# Shaping a minibinder against an Enterobacterales toxin

An arginine projects from a loop of the target, a toxin from Enterobacterales, placing a positive charge beside a patch of hydrophobic and polar side chains. A helical minibinder of 93 residues was modelled against this surface. All structures and binding outcomes here are predictions, with no measured affinities behind them.

Target sequence: MYKLSGKAVEDFRGIYDYTLGKFGEEQADRYTDSLGIFLDTLSQMPEIGQDYDAIPEVKKIAFRFHTVYYVIRVDDILIARILHQLMEPRRHW

Starting binder sequence: SRLEAALAGFTPGQQEFVRKLLARILKNRGVDNPSDDAKARVLEQLAADPRIGEIIRELAALGVLVSRGEASAEAQDRFARLHRIVMEAARRQ

Predicted structure:
């Protein structure tokens, strides 16, 4: 089970809106549906991500053109951010 | 150990992935610190179906790529599908 932080909710919507504007509705739906499935899969094996050096308890993992930053909690994972791979993470935290 | 023998055909990275997979399956069954013997029994039970055994091999190879951020979009989609198949098979046992 995963939960999105307030900023991650905004990140997710921004991904949809960007993809919709650039590639159309079909691609936006497909990408964000795949992202949702990936986040669910990640919640079932959260240990597969790498440690994010800048913040000790945060893990990161790539999904296509984005990096998912998340924290493992007792009963779930918290998705902290979903940032494009070309962005500087520190500027957006 | 029995688990080490069962994993000998995997690369070290794939072994690490399969250990995490088996630990998650056992945690879902209420076992928080599973022994290597418990993990080996789960793997043997799953691989008793040769199709599931082959799926676990492919899943482990994909899991290494996903963990390292090296998986293509197609590999990530296939990883999620194969993970679901294995977890469903584990639920039925």
């Amino acid at each position: 089970m995963y939960k999105l932080s307030g900023k991650a909710v905004e990140d997710f919507r921004g991904i949809y809106d960007y993809t919709l504007g650039k590639f159309g509705e079909e691609q936006a739906d497909r990408y964000t549906d795949s992202l949702g499935i990936f986040l669910d899969t990640l919640s079932q094996m959260p240990e597969i991500g790498q440690d994010y050096d800048a913040i000790p308890e945060v893990k990161k993992i790539a999904f296509r053109f984005h990096t998912v930053y998340y924290v493992i909690r007792v009963d779930d994972i918290l998705i902290a951010r979903i940032l494009h791979q070309l962005m500087e993470p520190r500027r957006h935290w | 150990s029995r688990l080490e023998a069962a994993l000998a055909g995997f690369t070290p990275g794939q072994q690490e992935f399969v250990r995490k997979l088996l630990a998650r399956i056992l945690k879902n069954r209420g076992v928080d610190n599973p022994s290597d013997d418990a993990k080996a029994r789960v793997l043997e039970q799953l691989a008793a179906d040769p199709r599931i055994g082959e799926i676990i091999r492919e899943l482990a190879a994909l899991g290494v790529l996903v963990s390292r951020g090296e998986a293509s979009a197609e590999a990530q989609d296939r990883f999620a599908r194969l993970h679901r198949i294995v977890m469903e098979a584990a639920r039925r046992q």

Each variant was made from the working design, the best-ranked binder up to that point, and every mutation was in the binder. At the start, binder helix 2 lay against target Q44, M45, E47 and I48. Helix 4 met target F38, I48 and Q50, while helix 5 stretched from target T41 to the arginine, R64.

## The surface around target T41, Q44 and M45

F17→L/V66→I was strongly disfavored by the calculation. Binder F17 had rested against target M45 and I48, whereas leucine reached only I48. At binder position 66, isoleucine touched target I61 instead of F38, and binder S67 lost its hydrogen bond to the target I48 backbone. Less coverage of the methionine or a shift in helix 4 could have been responsible, and neither mutation was kept.

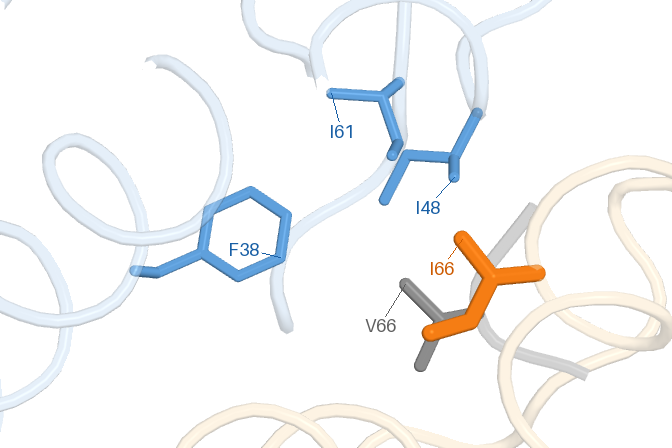
Binder V66→I near target F38, I48 and I61, with the old side chain in gray, the new one in orange and target residues in blue. Only one of the repeated predictions is pictured each time, with dashes for its possible hydrogen bonds; the text counts only contacts that most of the models share.

With K20→R/H83→F, the modelled interaction got stronger, and both mutations entered the working design. Arginine, like lysine, lay against target E47 and hydrogen-bonded to its backbone. Phenylalanine covered target T41, Q44 and M45, just as histidine had. A less polar ring may suit the methionine better, but the unchanged contacts neither explained the gain nor assigned it to one mutation.

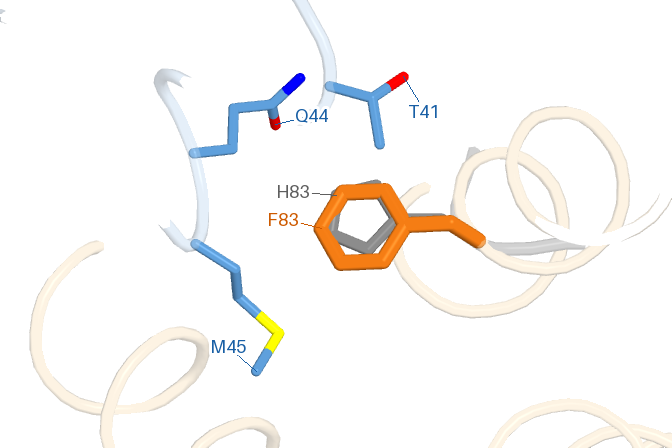
Binder H83→F beside target T41, Q44 and M45.

R24→L ranked lower and was dropped. Binder R24 had both leaned on target Q44 and hydrogen-bonded to its backbone. Leucine preserved the packing, but its side chain has no hydrogen-bond donor, which probably accounted for the cost in this design.

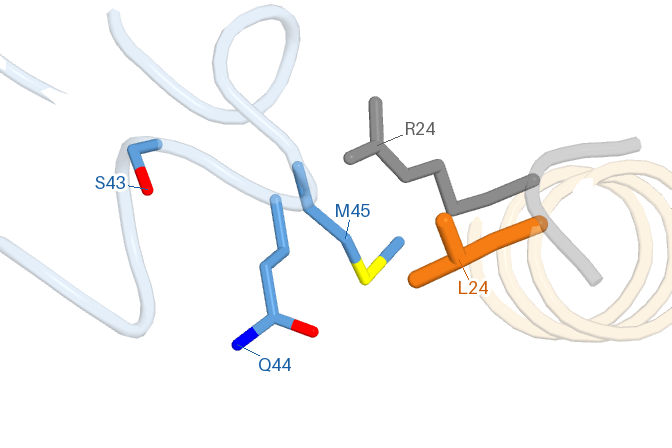
Binder R24→L with target S43, Q44 and M45.

A80→V was favored by the calculation and carried forward. The alanine had only grazed target I37 and T41, while valine settled against T41, although binder F79 gave up its own contact with that threonine. Valine's two extra carbons plausibly filled a small gap between the helices.

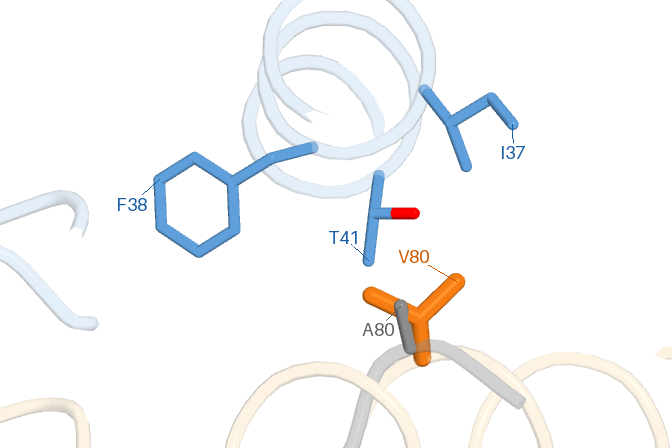
Binder A80→V near target I37, F38 and T41.

R24→Y was less likely to bind, by the model, so arginine stayed. In the working design, binder R24 now formed a salt bridge with target E47 as well as its hydrogen bond to the Q44 backbone. Tyrosine retained only the packing against Q44. As with leucine, bulk apparently could not stand in for the polar contacts.

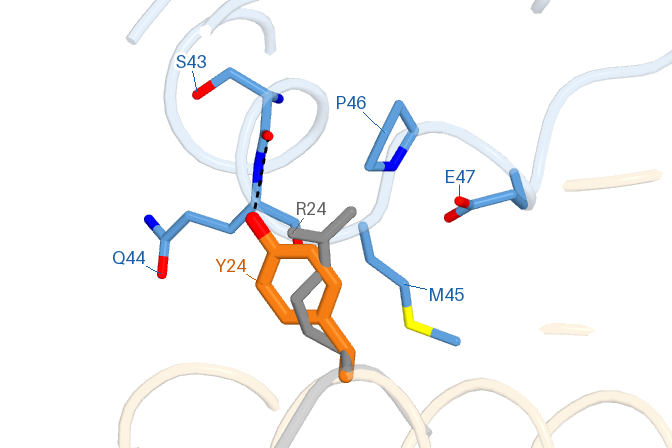
Binder R24→Y alongside target residues S43 through E47.

## Target I48, the neighboring strand and the binder's periphery

S67→L made the modelled interaction much weaker and was discarded. Binder S67 had touched target I48 and hydrogen-bonded to its backbone, while its own backbone bonded to target Q50. Leucine kept only the I48 packing, and binder V66 came away from target F38. The larger side chain may have crowded helix 4 out of position.

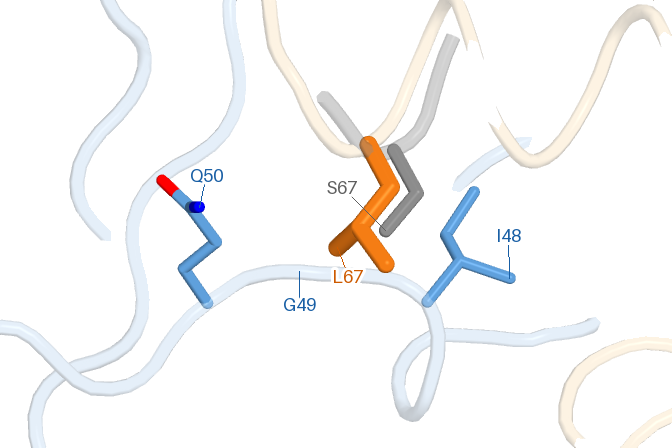
Binder S67→L beside target I48, G49 and Q50.

A8→S/N28→D ranked higher and became the working design. Neither binder position made a persistent contact with the target before or after, so the interface contacts offered no explanation. An effect on the binder's own fold or charge was possible.

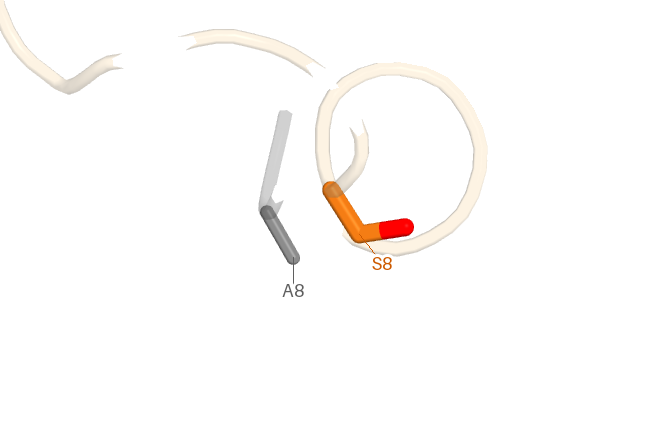
Binder A8→S, with no target residue close enough to be drawn.

The calculation heavily disfavored V66→D/Q76→K, and the pair was rejected. Binder V66 had sat against target F38, but aspartate merely brushed I48 and I61. Binder Q76 had touched target F63 and hydrogen-bonded to the A62 backbone, whereas lysine only rested on A62. Binder L21 also lost target M45, and binder S67 lost its hold on I48. A carboxylate among hydrophobic residues and the loss of an amide's bond to the strand were both plausible penalties.

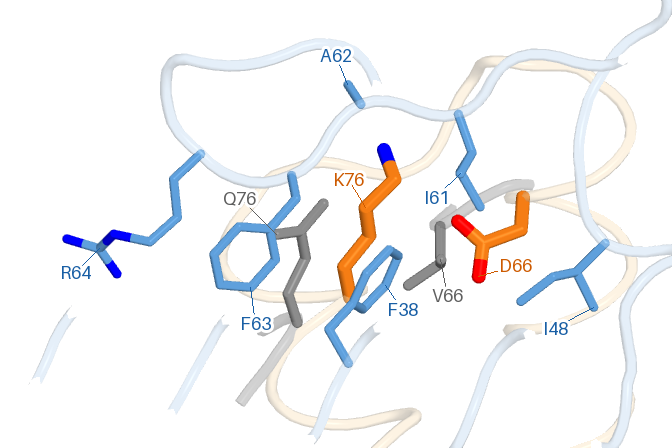
Binder V66→D and Q76→K among target F38, I48, I61, A62, F63 and R64.

S67→V ranked about the same, and serine was retained. Valine lost the hydrogen bond to the target I48 backbone but kept the packing, and its backbone bonded to target Q50. Nearby, binder V66 traded target F38 for I48 and a backbone bond to Q50, while binder Q76 picked up F38. Binder F17 lost target I48, and binder R20 lost its bond to the E47 backbone. Since the serine hydroxyl proved dispensable, leucine's earlier penalty probably came from size or shape.

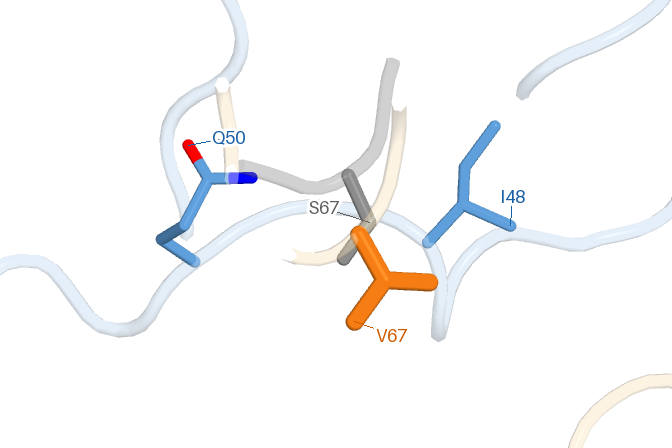
Binder S67→V next to target I48 and Q50.

R20→L/V66→Y was more likely to bind, by the model, and both mutations were adopted. Leucine gave up the hydrogen bond to the target E47 backbone and lay across M45 and E47. Where valine had met target F38, tyrosine spanned F38, I48 and I61, hydrogen-bonded to the A62 backbone, and used its own backbone to bond to Q50. Binder R84 gained target I37, while binder L21 lost M45, and binder R24 and S67 lost their bonds to the target backbone. Tyrosine's chemistry seemed well matched here, with a ring for the hydrophobic patch and a hydroxyl for the strand beside it.

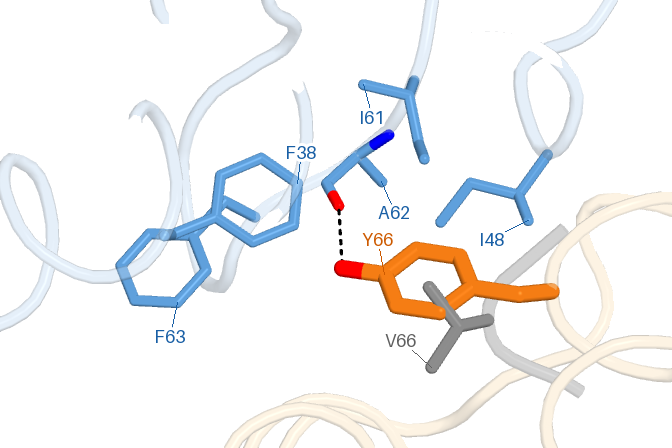
Binder V66→Y with target F38, I48, I61, A62 and F63.

G69→L ranked far lower and was set aside. This glycine, in a binder loop, had scarcely reached target Q50. Leucine pressed against Q50 and I61, and binder V80 regained target T41, but binder Y66 lost its backbone bond to Q50 and binder R84 left I37. Added packing was no guarantee of improvement: the loop may have needed glycine's small size or its unusual backbone angles.

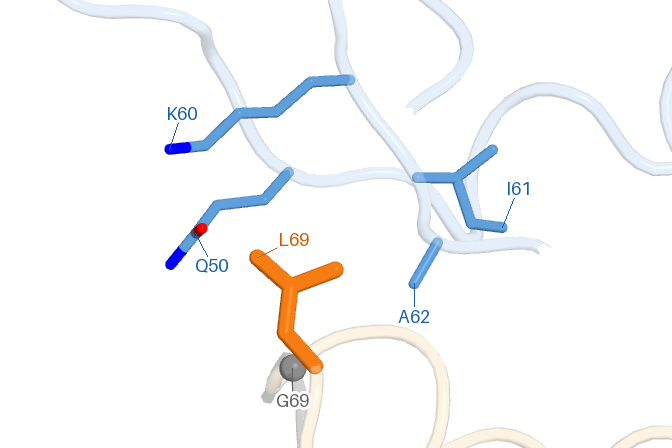
Binder G69→L near target Q50, K60, I61 and A62.

After Q76→R, the modelled interaction became far weaker, so glutamine stayed. Binder Q76 had by now been hydrogen-bonding to the target R64 backbone, and arginine lost that bond while still touching F63. Binder Y66 lost its bonds to target Q50 and A62, and binder L20 left M45, although binder V80 gained T41. Together with the earlier lysine variant, this suggested that a long, positive side chain fits poorly beside target R64.

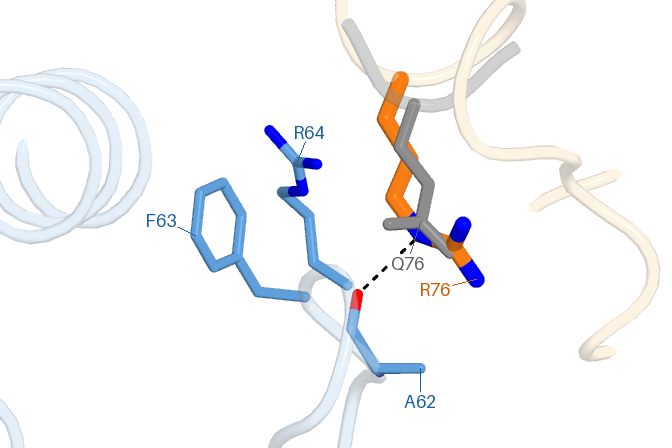
Binder Q76→R beside target A62, F63 and R64.

## The flanks near target E47 and R64

L20→R left the ranking essentially unchanged, and leucine was kept. Arginine covered the same target residues, M45 and E47, and added a salt bridge to E47, perhaps too exposed to water to contribute much. Because this variant undid half of R20→L/V66→Y without a clear cost, it pointed to binder Y66 as the source of that earlier gain.

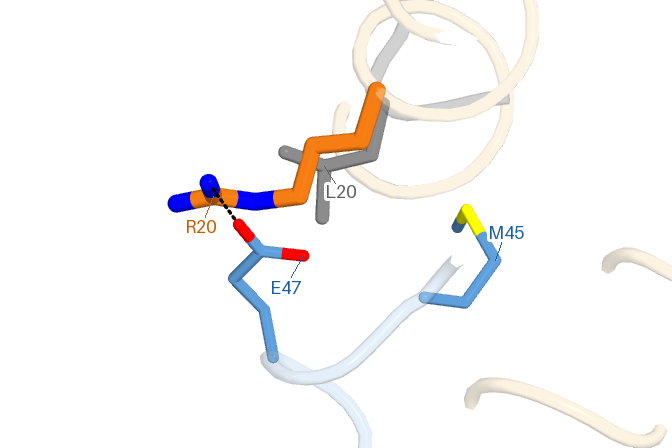
Binder L20→R with target M45 and E47.

R68→Q/F83→V was neither favored nor disfavored by the calculation and was not adopted. Either side chain at binder position 68 only skimmed target Q50. Valine at 83 kept target T41 but lost Q44 and M45. Meanwhile, binder L21 replaced L20 on target M45, and binder V80 replaced F79 on T41. Neighbors seemed able to share this surface, which may have made the aromatic ring optional.

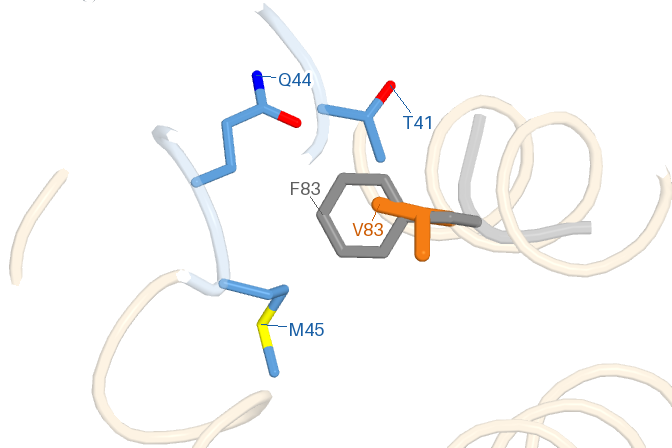
Binder F83→V near target T41, Q44 and M45.

D77→P was much less likely to bind, by the model, and aspartate was retained. Binder D77 had formed a salt bridge with target R64, whereas proline made no lasting contact. Binder Y66 lost its bonds to target Q50 and A62, and binder L20 lost M45. New contacts from binder R24, R68 and Q76 to target Q44, Q50 and F38, respectively, did not compensate. Proline both removes the charge and tends to distort a helix, so the penalty could not be pinned on the salt bridge alone.

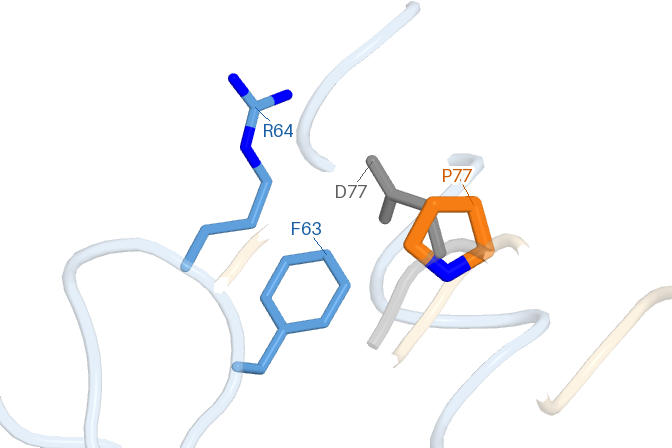
Binder D77→P beside target F63 and R64.

With L20→K/R24→A, the modelled interaction held about steady, and the working design stood. Lysine kept target E47 but lost M45, alanine hardly reached Q44 or M45, and binder F79 came off T41. Binder R24 had already lost its polar contacts and was only packing against target Q44, which may explain why replacing it was tolerated here after being costly earlier.

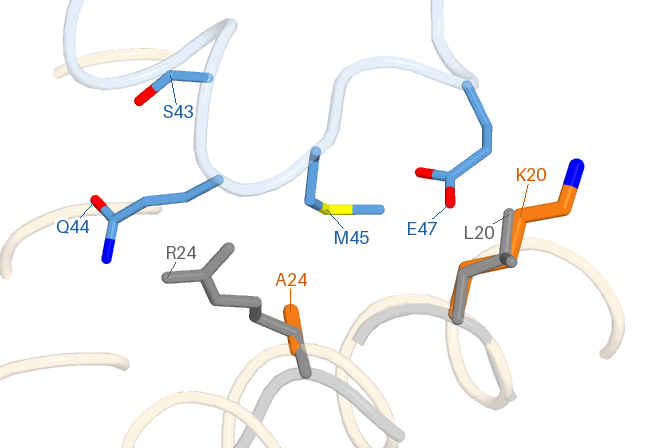
Binder L20→K and R24→A with target S43, Q44, M45 and E47.

## The interface as a whole

The best design carried A8→S/K20→L/N28→D/V66→Y/A80→V/H83→F. It ranked far higher than the starting binder, and its interface was predicted with confidence.

Final binder sequence: SRLEAALSGFTPGQQEFVRLLLARILKDRGVDNPSDDAKARVLEQLAADPRIGEIIRELAALGVLYSRGEASAEAQDRFVRLFRIVMEAARRQ

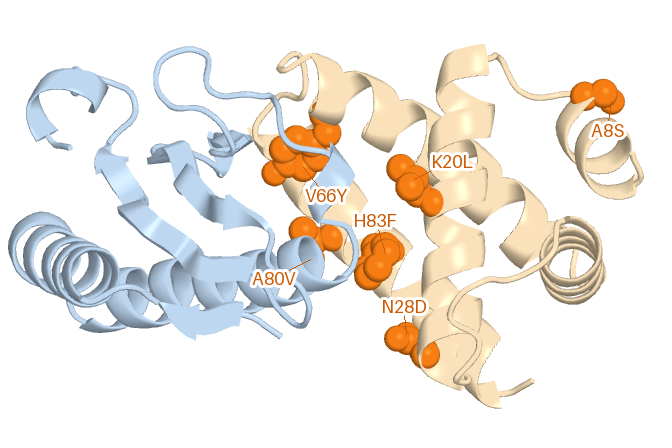
The final complex, with the target in pale blue, the binder in pale orange and side chains that differ from the start as orange spheres.

Against this target, the predictions favored a hydrophobic center edged with hydrogen bonds to the target backbone. The clearest preference was tyrosine at binder position 66, covering target F38, I48 and I61 while reaching the A62 backbone. Nonpolar side chains at binder positions 17, 79, 80 and 83 suited the surface around target T41, M45 and I48, with valine preferred to alanine at 80. Beside target R64, the favored arrangement was a neutral amide at binder 76 and an aspartate at 77.

Binder position 20 accepted leucine, arginine or lysine, and arginine at 24 seemed to matter only while it made polar contacts. The predictions favored keeping binder 67 small, as serine or valine, and leaving glycine at 69. They argued against leucine at either position, a long positive side chain at 76 and proline at 77. Less certainly, since each came with a second mutation, they also disfavored leucine at 17 and aspartate or isoleucine at 66.